# Mutating a minibinder against a DUF4258 domain-containing protein

Target, a DUF4258 domain-containing protein from Alphaproteobacteria (possibly one domain of it): MREPERRIIEMRLEREKLERRIHELADVGEVAFGSHAIERMEERGISDVQVLRALKTGEIRGDVTPGDRPAEWKCKIVEKMRGMREIGVVTIVIRNKRLFIKTVEWEDLK

Starting binder, 87 residues: QKMTETEKEIYKELEKFWKELKEGKISEEELAKKVVKFLEELSKKKPDPKLEKIVEEFKASEDDADLVLMFMFYLLQQFDKLLEASQ

The predicted pose of the binder on its target:
């Protein structure tokens, strides 16, 4: 196996760890909503219940990248809803101890 | 878009630490400590703004081996891309 392909597989394992941590933090309520996220929730008719559900059971989609501060990781959690609807929650994982919600969107309308 | 000599040194040493982890020679916590120690010592010898940022990230992550491993693999992936672009 070539080094770049091996690296992708190993990053997948780290993504799975992060995903489980996000679910755990959501389950215990370590979630803060940013003002931008609140505005988008109002604009798009997305409730806090839907966002929390997505954090508890959704999957990371796309890249996991460093956040603005050290030991912060930015990713998008996606949850499939009724019909063709998918909710995307752009989340900062802060030191593996707290979630900060940056924005929310309907993934199927992008 | 070439790796600097400092980046090559980091790349080589992080690969070595990761190999030791895969072979069961060190734990994740031992790897995290080795990474932080190596980078702090390197930064003292070779002052470099990029290296200082890398040290800052690992220092912020040092209490959680999962965070250290995540940043380590992120860096290794970035170095893989730099190496590929130079071919």
């Amino acid at each position: 196996m070539r080094e770049p392909e091996r690296r992708i597989i190993e990053m997948r394992l780290e993504r799975e760890k992060l995903e489980r941590r996000i679910h755990e933090l959501a389950d215990v309520g370590e979630v803060a909503f940013g003002s931008h996220a609140i505005e988008r929730m109002e604009e798009r008719g997305i409730s806090d219940v839907q966002v929390l559900r997505a954090l508890k059971t959704g999957e990371i989609r796309g890249d996991v990248t460093p956040g603005d501060r050290p030991a912060e990781w930015k990713c998008k959690i996606v949850e499939k809803m009724r019909g063709m609807r998918e909710i995307g929650v752009v989340t900062i994982v802060i030191r593996n101890k707290r979630l900060f919600i940056k924005t929310v969107e309907w993934e199927d309308l992008k | 878009q070439k790796m600097t000599e400092t980046e090559k040194e980091i790349y080589k040493e992080l690969e070595k630490f990761w190999k030791e982890l895969k072979e069961g020679k060190i734990s994740e916590e031992e790897l995290a400590k080795k990474v932080v120690k190596f980078l702090e010592e390197l930064s003292k010898k070779k002052p470099d703004p990029k290296l200082e940022k890398i040290v800052e990230e690992f220092k912020a992550s040092e209490d959680d081996a999962d965070l250290v491993l995540m940043f380590m693999f992120y860096l290794l992936q970035q170095f893989d891309k730099l190496l590929e672009a130079s071919q």

The site combines a helical stretch of the target, including R7, E10, M11, E14 and L18, with W73 on a strand and loops carrying P66, P70, A71, R95 and N96. The binder meets it mainly through helix 4, flanked by helices 1 and 3.

All structures and outcomes here are computed predictions, and real binding may differ. Each round mutates the best design so far, the incumbent, and is compared with it.

## Round 1: E57K and D64N

Binder E57, in helix 3, rests on target P70 and hydrogen-bonds to the backbone of target A71. Binder D64, in a loop, hydrogen-bonds to target N96. The variant is predicted to bind much more weakly and cannot be placed reliably. Both mutations remove negative charge near a patch containing arginines, which may matter, but their effects cannot be separated.

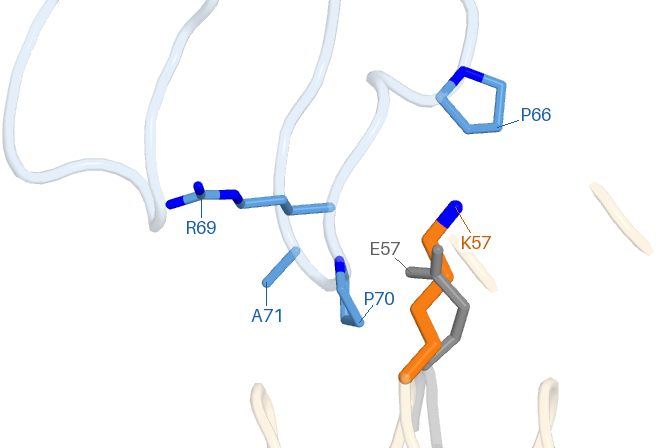
E57K overlaid on the incumbent's pose near target P70 and A71, with the old side chain gray, the new one orange and target residues blue. Dashes in these pictures mark polar contacts in a single prediction; the text goes by what most predictions agree on, which may be fewer bonds.

## Round 2: F73W, Q77L and D80N

All three sit in helix 4. F73 lies against target E10, M11 and E14, Q77 grazes target R7 and M11, and D80 forms a salt bridge with that arginine. Predicted binding is far weaker, with no dependable pose. Tryptophan may crowd the target helix, and asparagine cannot keep the salt bridge.

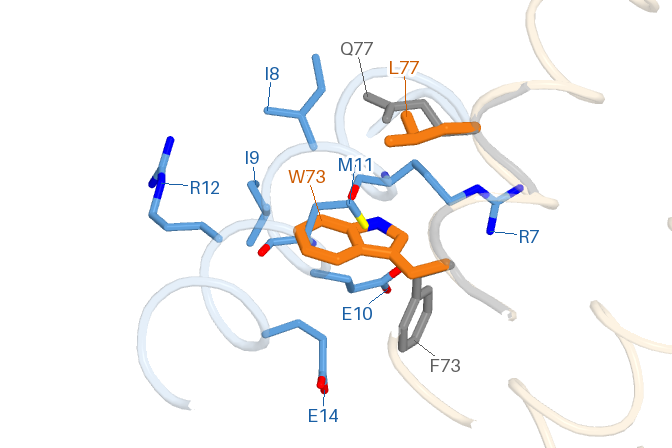
F73W and Q77L overlaid on the incumbent's pose, with target R7, E10, M11 and E14.

## Round 3: E28Q and M70W

E28, in binder helix 2, pairs with target K17, while M70 in helix 4 touches target E14, L18 and W73. The model predicts much weaker binding and finds no convincing arrangement. A lost charge pair could contribute, as could a rigid indole replacing a flexible side chain.

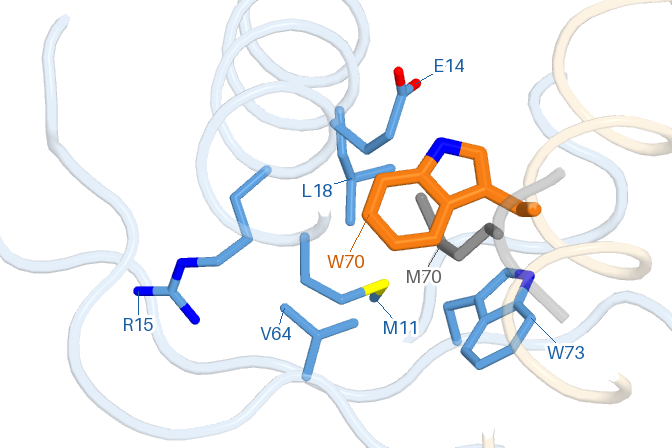
M70W beside target M11, E14, L18 and W73.

## Round 4: E56D, M70A and D80G

Binder E56 only brushes target P70. Binder M70 sits against target E14, L18 and W73, and D80 pairs with target R7. This combination is predicted to bind far more weakly, and its placement is uncertain. Alanine may leave a cavity, while glycine removes a charge and tends to loosen helices.

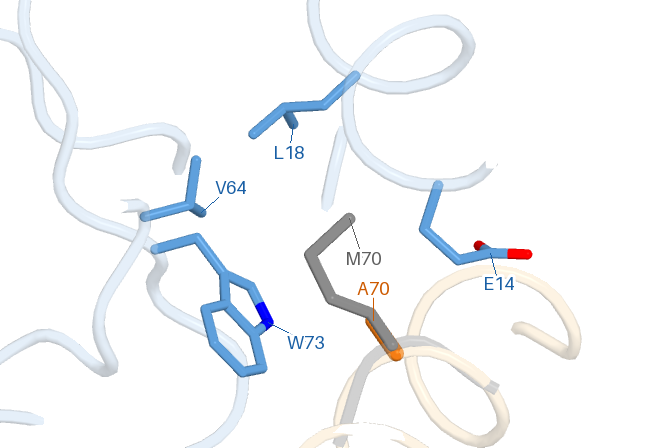
M70A overlaid on the incumbent's pose, near target E14, L18 and W73.

## Round 5: A60S and L76D

A60, in binder helix 3, touches target P70, and its backbone hydrogen-bonds to target R95. L76, in helix 4, leans on target R7. Much weaker binding is predicted, without a trustworthy pose. Aspartate might seem a natural partner for arginine, but it gives up leucine's nonpolar surface. The serine could also be responsible.

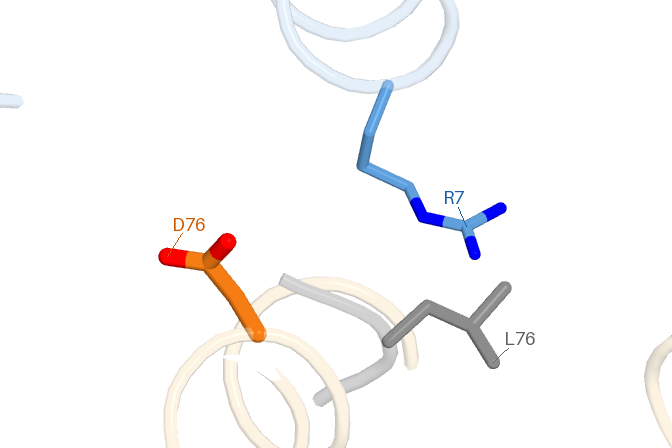
L76D overlaid on the incumbent's pose beside target R7.

## Round 6: D66G, L67F and E84D

In helix 4, D66 forms a salt bridge with target K17 but lies near the like-charged target E14. L67 contacts target R95 and N96, and E84 has no stable partner. The variant is predicted to bind much more weakly.

Binder F67 now reaches target L18, R21, A71, W73 and R95, while binder G66 merely skims target E14. Binder D64 gains a salt bridge to target R21, and binder L69 settles against target E14. These gains may reflect a shifted fit that does not repay the lost K17 and N96 contacts.

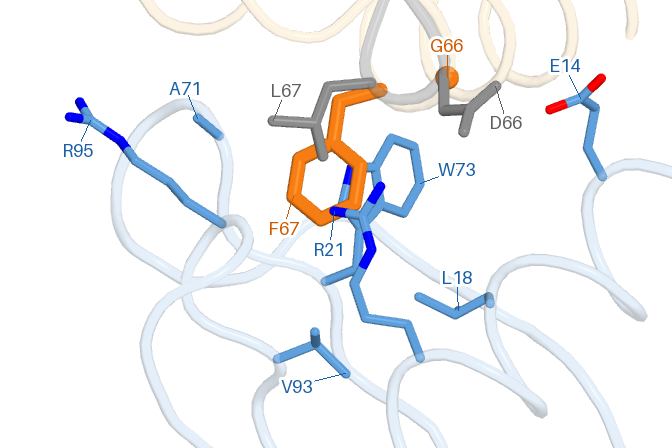
L67F and D66G among target E14, L18, R21, W73 and R95.

## Round 7: M70F

Only the binder methionine facing target E14, L18 and W73 changes. Predicted binding becomes far weaker. The phenylalanine touches target M11, E14, V64 and W73, leaving L18. It has plenty of nonpolar neighbours, so the likely problem is the shape or bulk of the ring.

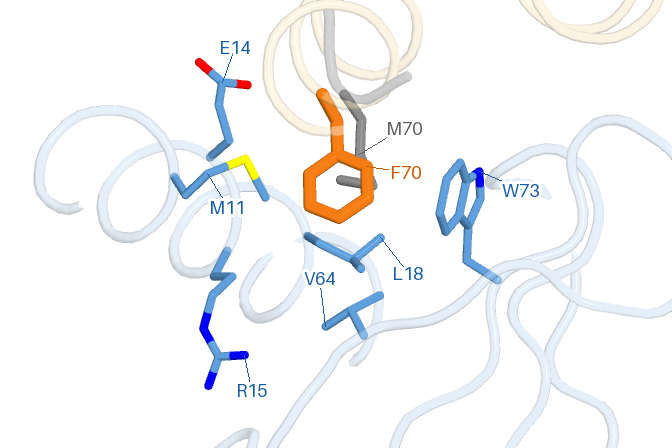
M70F with target M11, E14, L18, V64 and W73.

## Round 8: F73H and L76N

Binder F73 covers target E10, M11 and E14, and binder L76 lies along target R7. The pair is predicted to bind much more weakly, with no reliable placement. Both replacements are more polar, which plausibly erodes the hydrophobic face of helix 4.

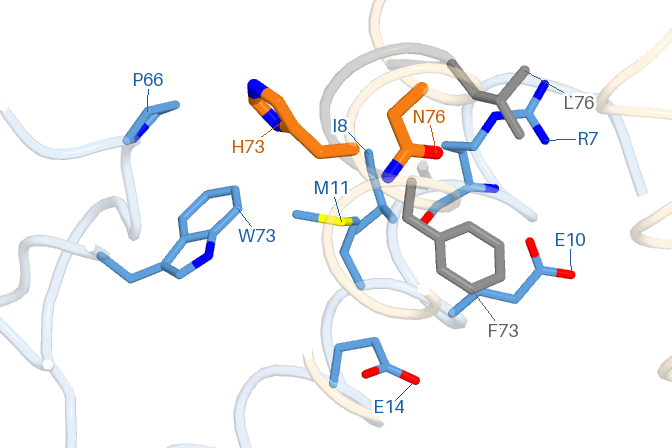
F73H and L76N overlaid on the incumbent's pose, with target R7, E10, M11 and E14.

## Round 9: K22R and E57Q

K22, in binder helix 1, sits near the like-charged target R6. Binder E57 contacts target P70 and the A71 backbone. This variant is predicted to bind more tightly and becomes the incumbent.

Binder R22 remains near target R6 but adds a salt bridge to target E3. Binder Q57 keeps the glutamate's contacts, so that hydrogen bond apparently needs no charge. The new bridge is a plausible source of the gain, though neither mutation is tested alone.

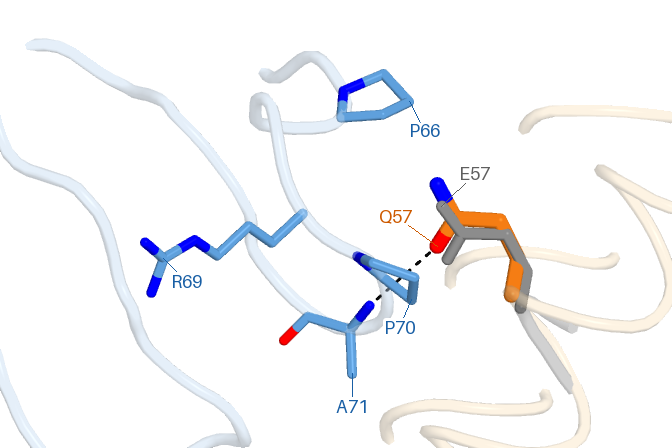
E57Q beside target P66, R69, P70 and A71.

## Round 10: Q57L and A60E

Both binder residues touch target P70, with Q57 also bonding to target A71 and the A60 backbone to target R95. The prediction is for far weaker binding, and the pose is unresolved. Leucine's side chain cannot hydrogen-bond, and glutamate may be too large for the alanine's place.

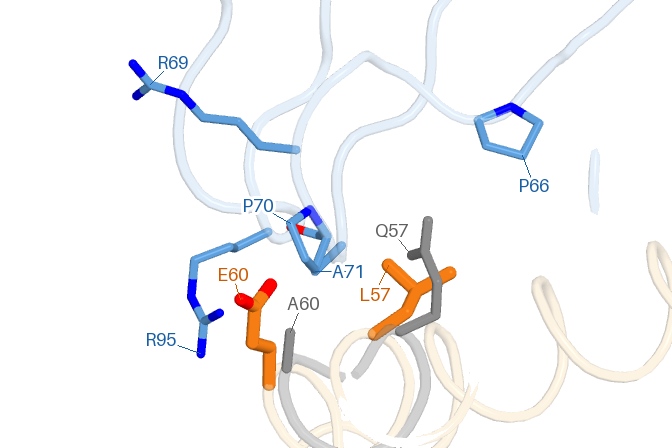
Q57L and A60E overlaid on the incumbent's pose near target P70, A71 and R95.

## Round 11: A60V, L67M and L76P

Binder A60 sits by target P70 and R95, L67 by target R95 and N96, and L76 by target R7. Together the mutations are predicted to bind much more weakly, yielding no credible pose. Proline probably disrupts helix 4, although the other changes may add to the loss.

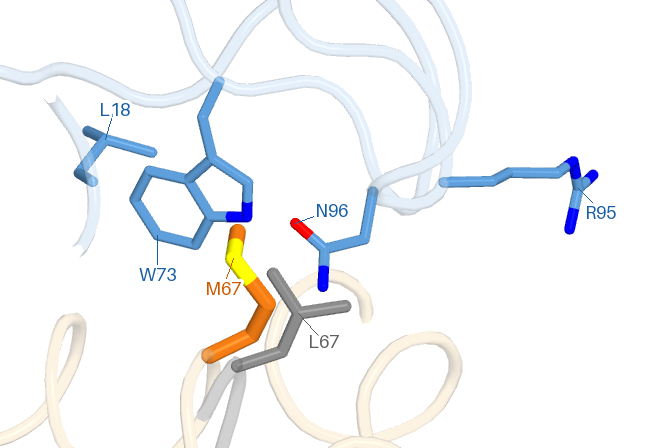
L67M near target L18, W73, R95 and N96.

## Round 12: A60L

This mutation alone replaces the binder alanine next to target P70 and R95. Binding is predicted to be far weaker, and the model cannot settle on a placement. The backbone here probably has to approach the target closely to bond with R95, leaving little room for a side chain.

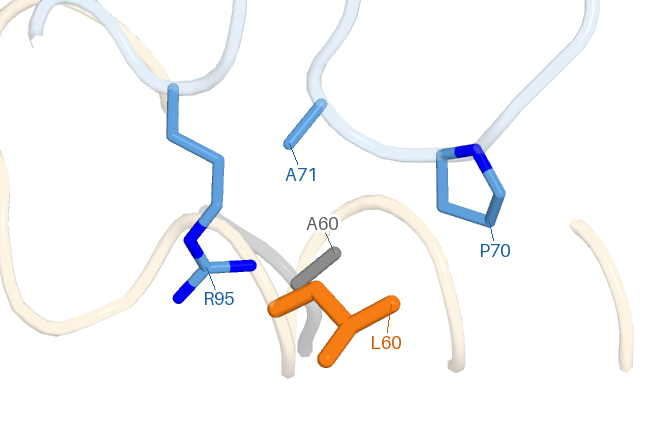
A60L with target P70, A71 and R95.

## Round 13: E28Q, Q57M and A60F

Binder E28 pairs with target K17, while Q57 and A60 rest on target P70 and bond to target A71 and R95, respectively. The variant is predicted to bind much more weakly, in no well-defined pose. Crowding at binder position 60 would fit round 12, but polar groups also change at the other two positions.

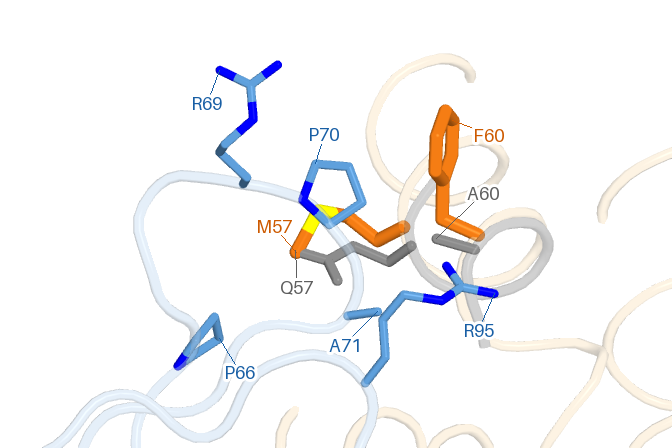
A60F and Q57M near target P70, A71 and R95.

## Round 14: R22I and Q77E

Binder R22 bridges to target E3 beside R6, and binder Q77 lightly contacts target R7, I8 and M11. Far weaker binding is predicted, with the placement in doubt. Isoleucine cannot form the bridge, and glutamate may put a charge too close to nonpolar target residues.

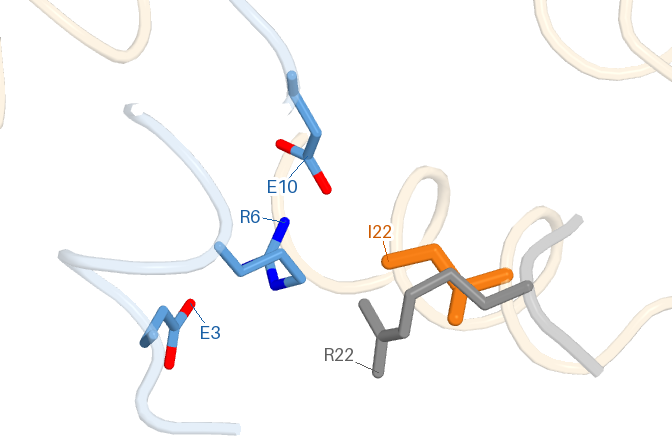
R22I beside target E3, R6 and E10.

## Round 15: F71M and F73Y

Binder F71 touches target W73, and binder F73 covers target E10, M11 and E14. The variant is predicted to bind about as tightly as the incumbent, which stays.

Both replacements keep those contacts. Elsewhere, binder W18 meets target E3, while binder L69 and the like-charged E28 approach target E14. The tyrosine retains a six-membered ring and the methionine stays nonpolar, which probably preserves the fit.

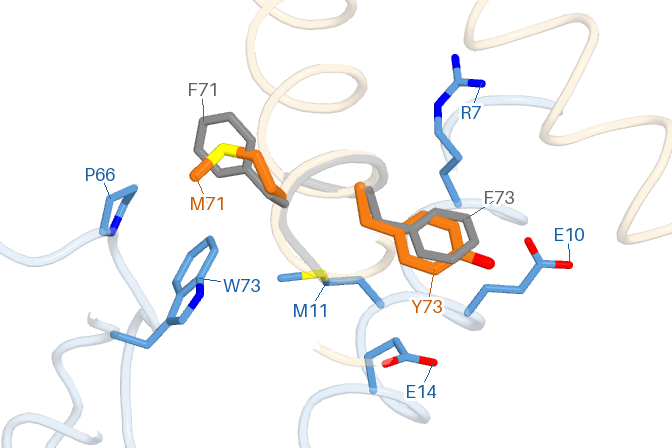
F73Y and F71M with target E10, M11, E14 and W73.

## Round 16: M70L

Binder M70, against target E14, L18 and W73, now becomes leucine. Tighter binding is predicted, and the mutation is carried forward.

The leucine contacts target M11 and W73, and the salt bridge between binder E28 and target K17 disappears. Contact lists alone do not explain the gain. Given the losses with phenylalanine, and with tryptophan or alanine in combinations, a medium-sized aliphatic side chain probably fits best.

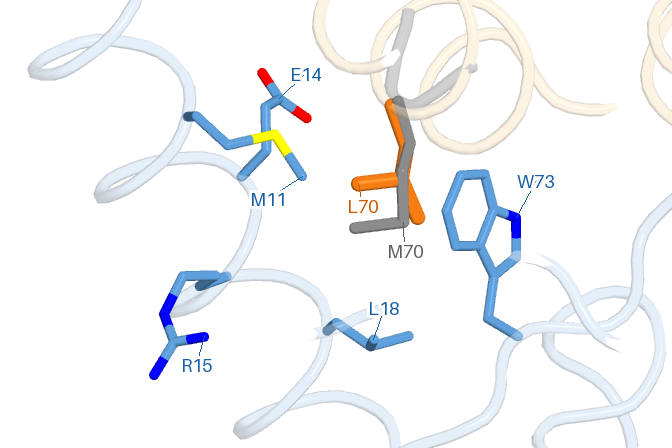
M70L among target M11, E14, L18 and W73.

## Round 17: E15Q, L69R and Q77I

E15, in binder helix 1, forms a salt bridge with target R7. In helix 4, L69 only grazes target E14 and K17, and Q77 rests on target M11. The variant is predicted to bind more tightly and takes over as incumbent.

Binder Q15 hydrogen-bonds to target R7, and I77 lies against both target R7 and M11. Binder R69 forms a salt bridge with target E14, despite nearby target K17. Binder D66 loses its bridge to K17 and sits near E14, and binder D80 no longer rests on R7 but keeps its charge pairing. The new bridge and nonpolar contact may outweigh these costs, though no mutation is isolated.

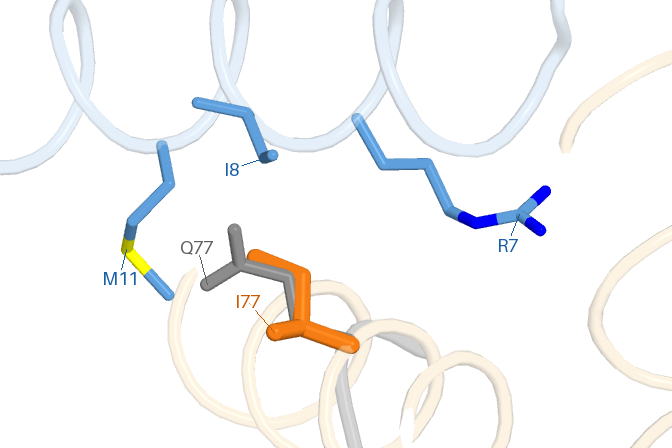
Q77I beside target R7, I8 and M11.

## The resulting design

The best design overall comes from round 17 and carries E15Q, K22R, E57Q, L69R, M70L and Q77I. It is predicted to bind much more tightly than the starting binder, with a confidently modelled interface.

Final binder: QKMTETEKEIYKELQKFWKELREGKISEEELAKKVVKFLEELSKKKPDPKLEKIVEQFKASEDDADLVRLFMFYLLIQFDKLLEASQ

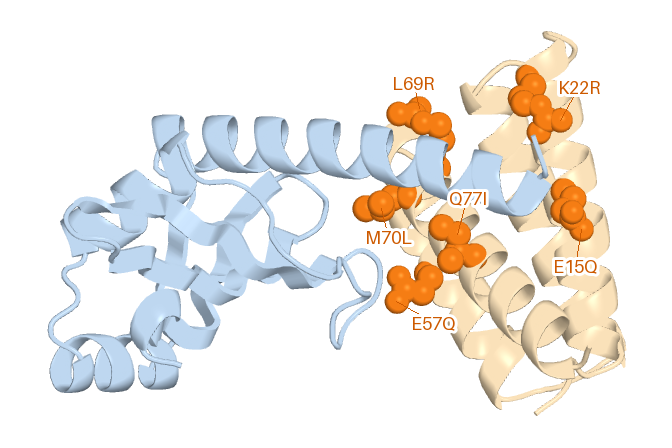
The final complex, with the target pale blue, the binder pale orange and side chains that differ from the start as orange spheres.

## What this target wants from a binder

The predictions favor a closely fitted nonpolar face on binder helix 4. Leucine suits position 70, against target M11 and W73. Binder F71 and Y74 also meet that tryptophan, and L67 contacts target R95 and N96. Position 73 takes phenylalanine or tyrosine over target E10 and E14, while L76 and I77 cover target R7.

Around this face, the predictions favor complementary polar groups. Binder R22 and R69 pair with target E3 and E14, and binder D80 and E84 with target R7 and R2. Binder Y11 and Q15 hydrogen-bond to target R7, Q57 to the target A71 backbone, and D64 to target N96. Alanine at binder position 60 appears to let the backbone reach target R95.

The clearest things to avoid, each predicted to weaken binding on its own, are leucine at binder position 60 and phenylalanine at 70. Other residues larger than alanine at 60, polar residues or proline at 76, and loss of the acid at 80 also look unfavorable, though that evidence comes only from combined mutations.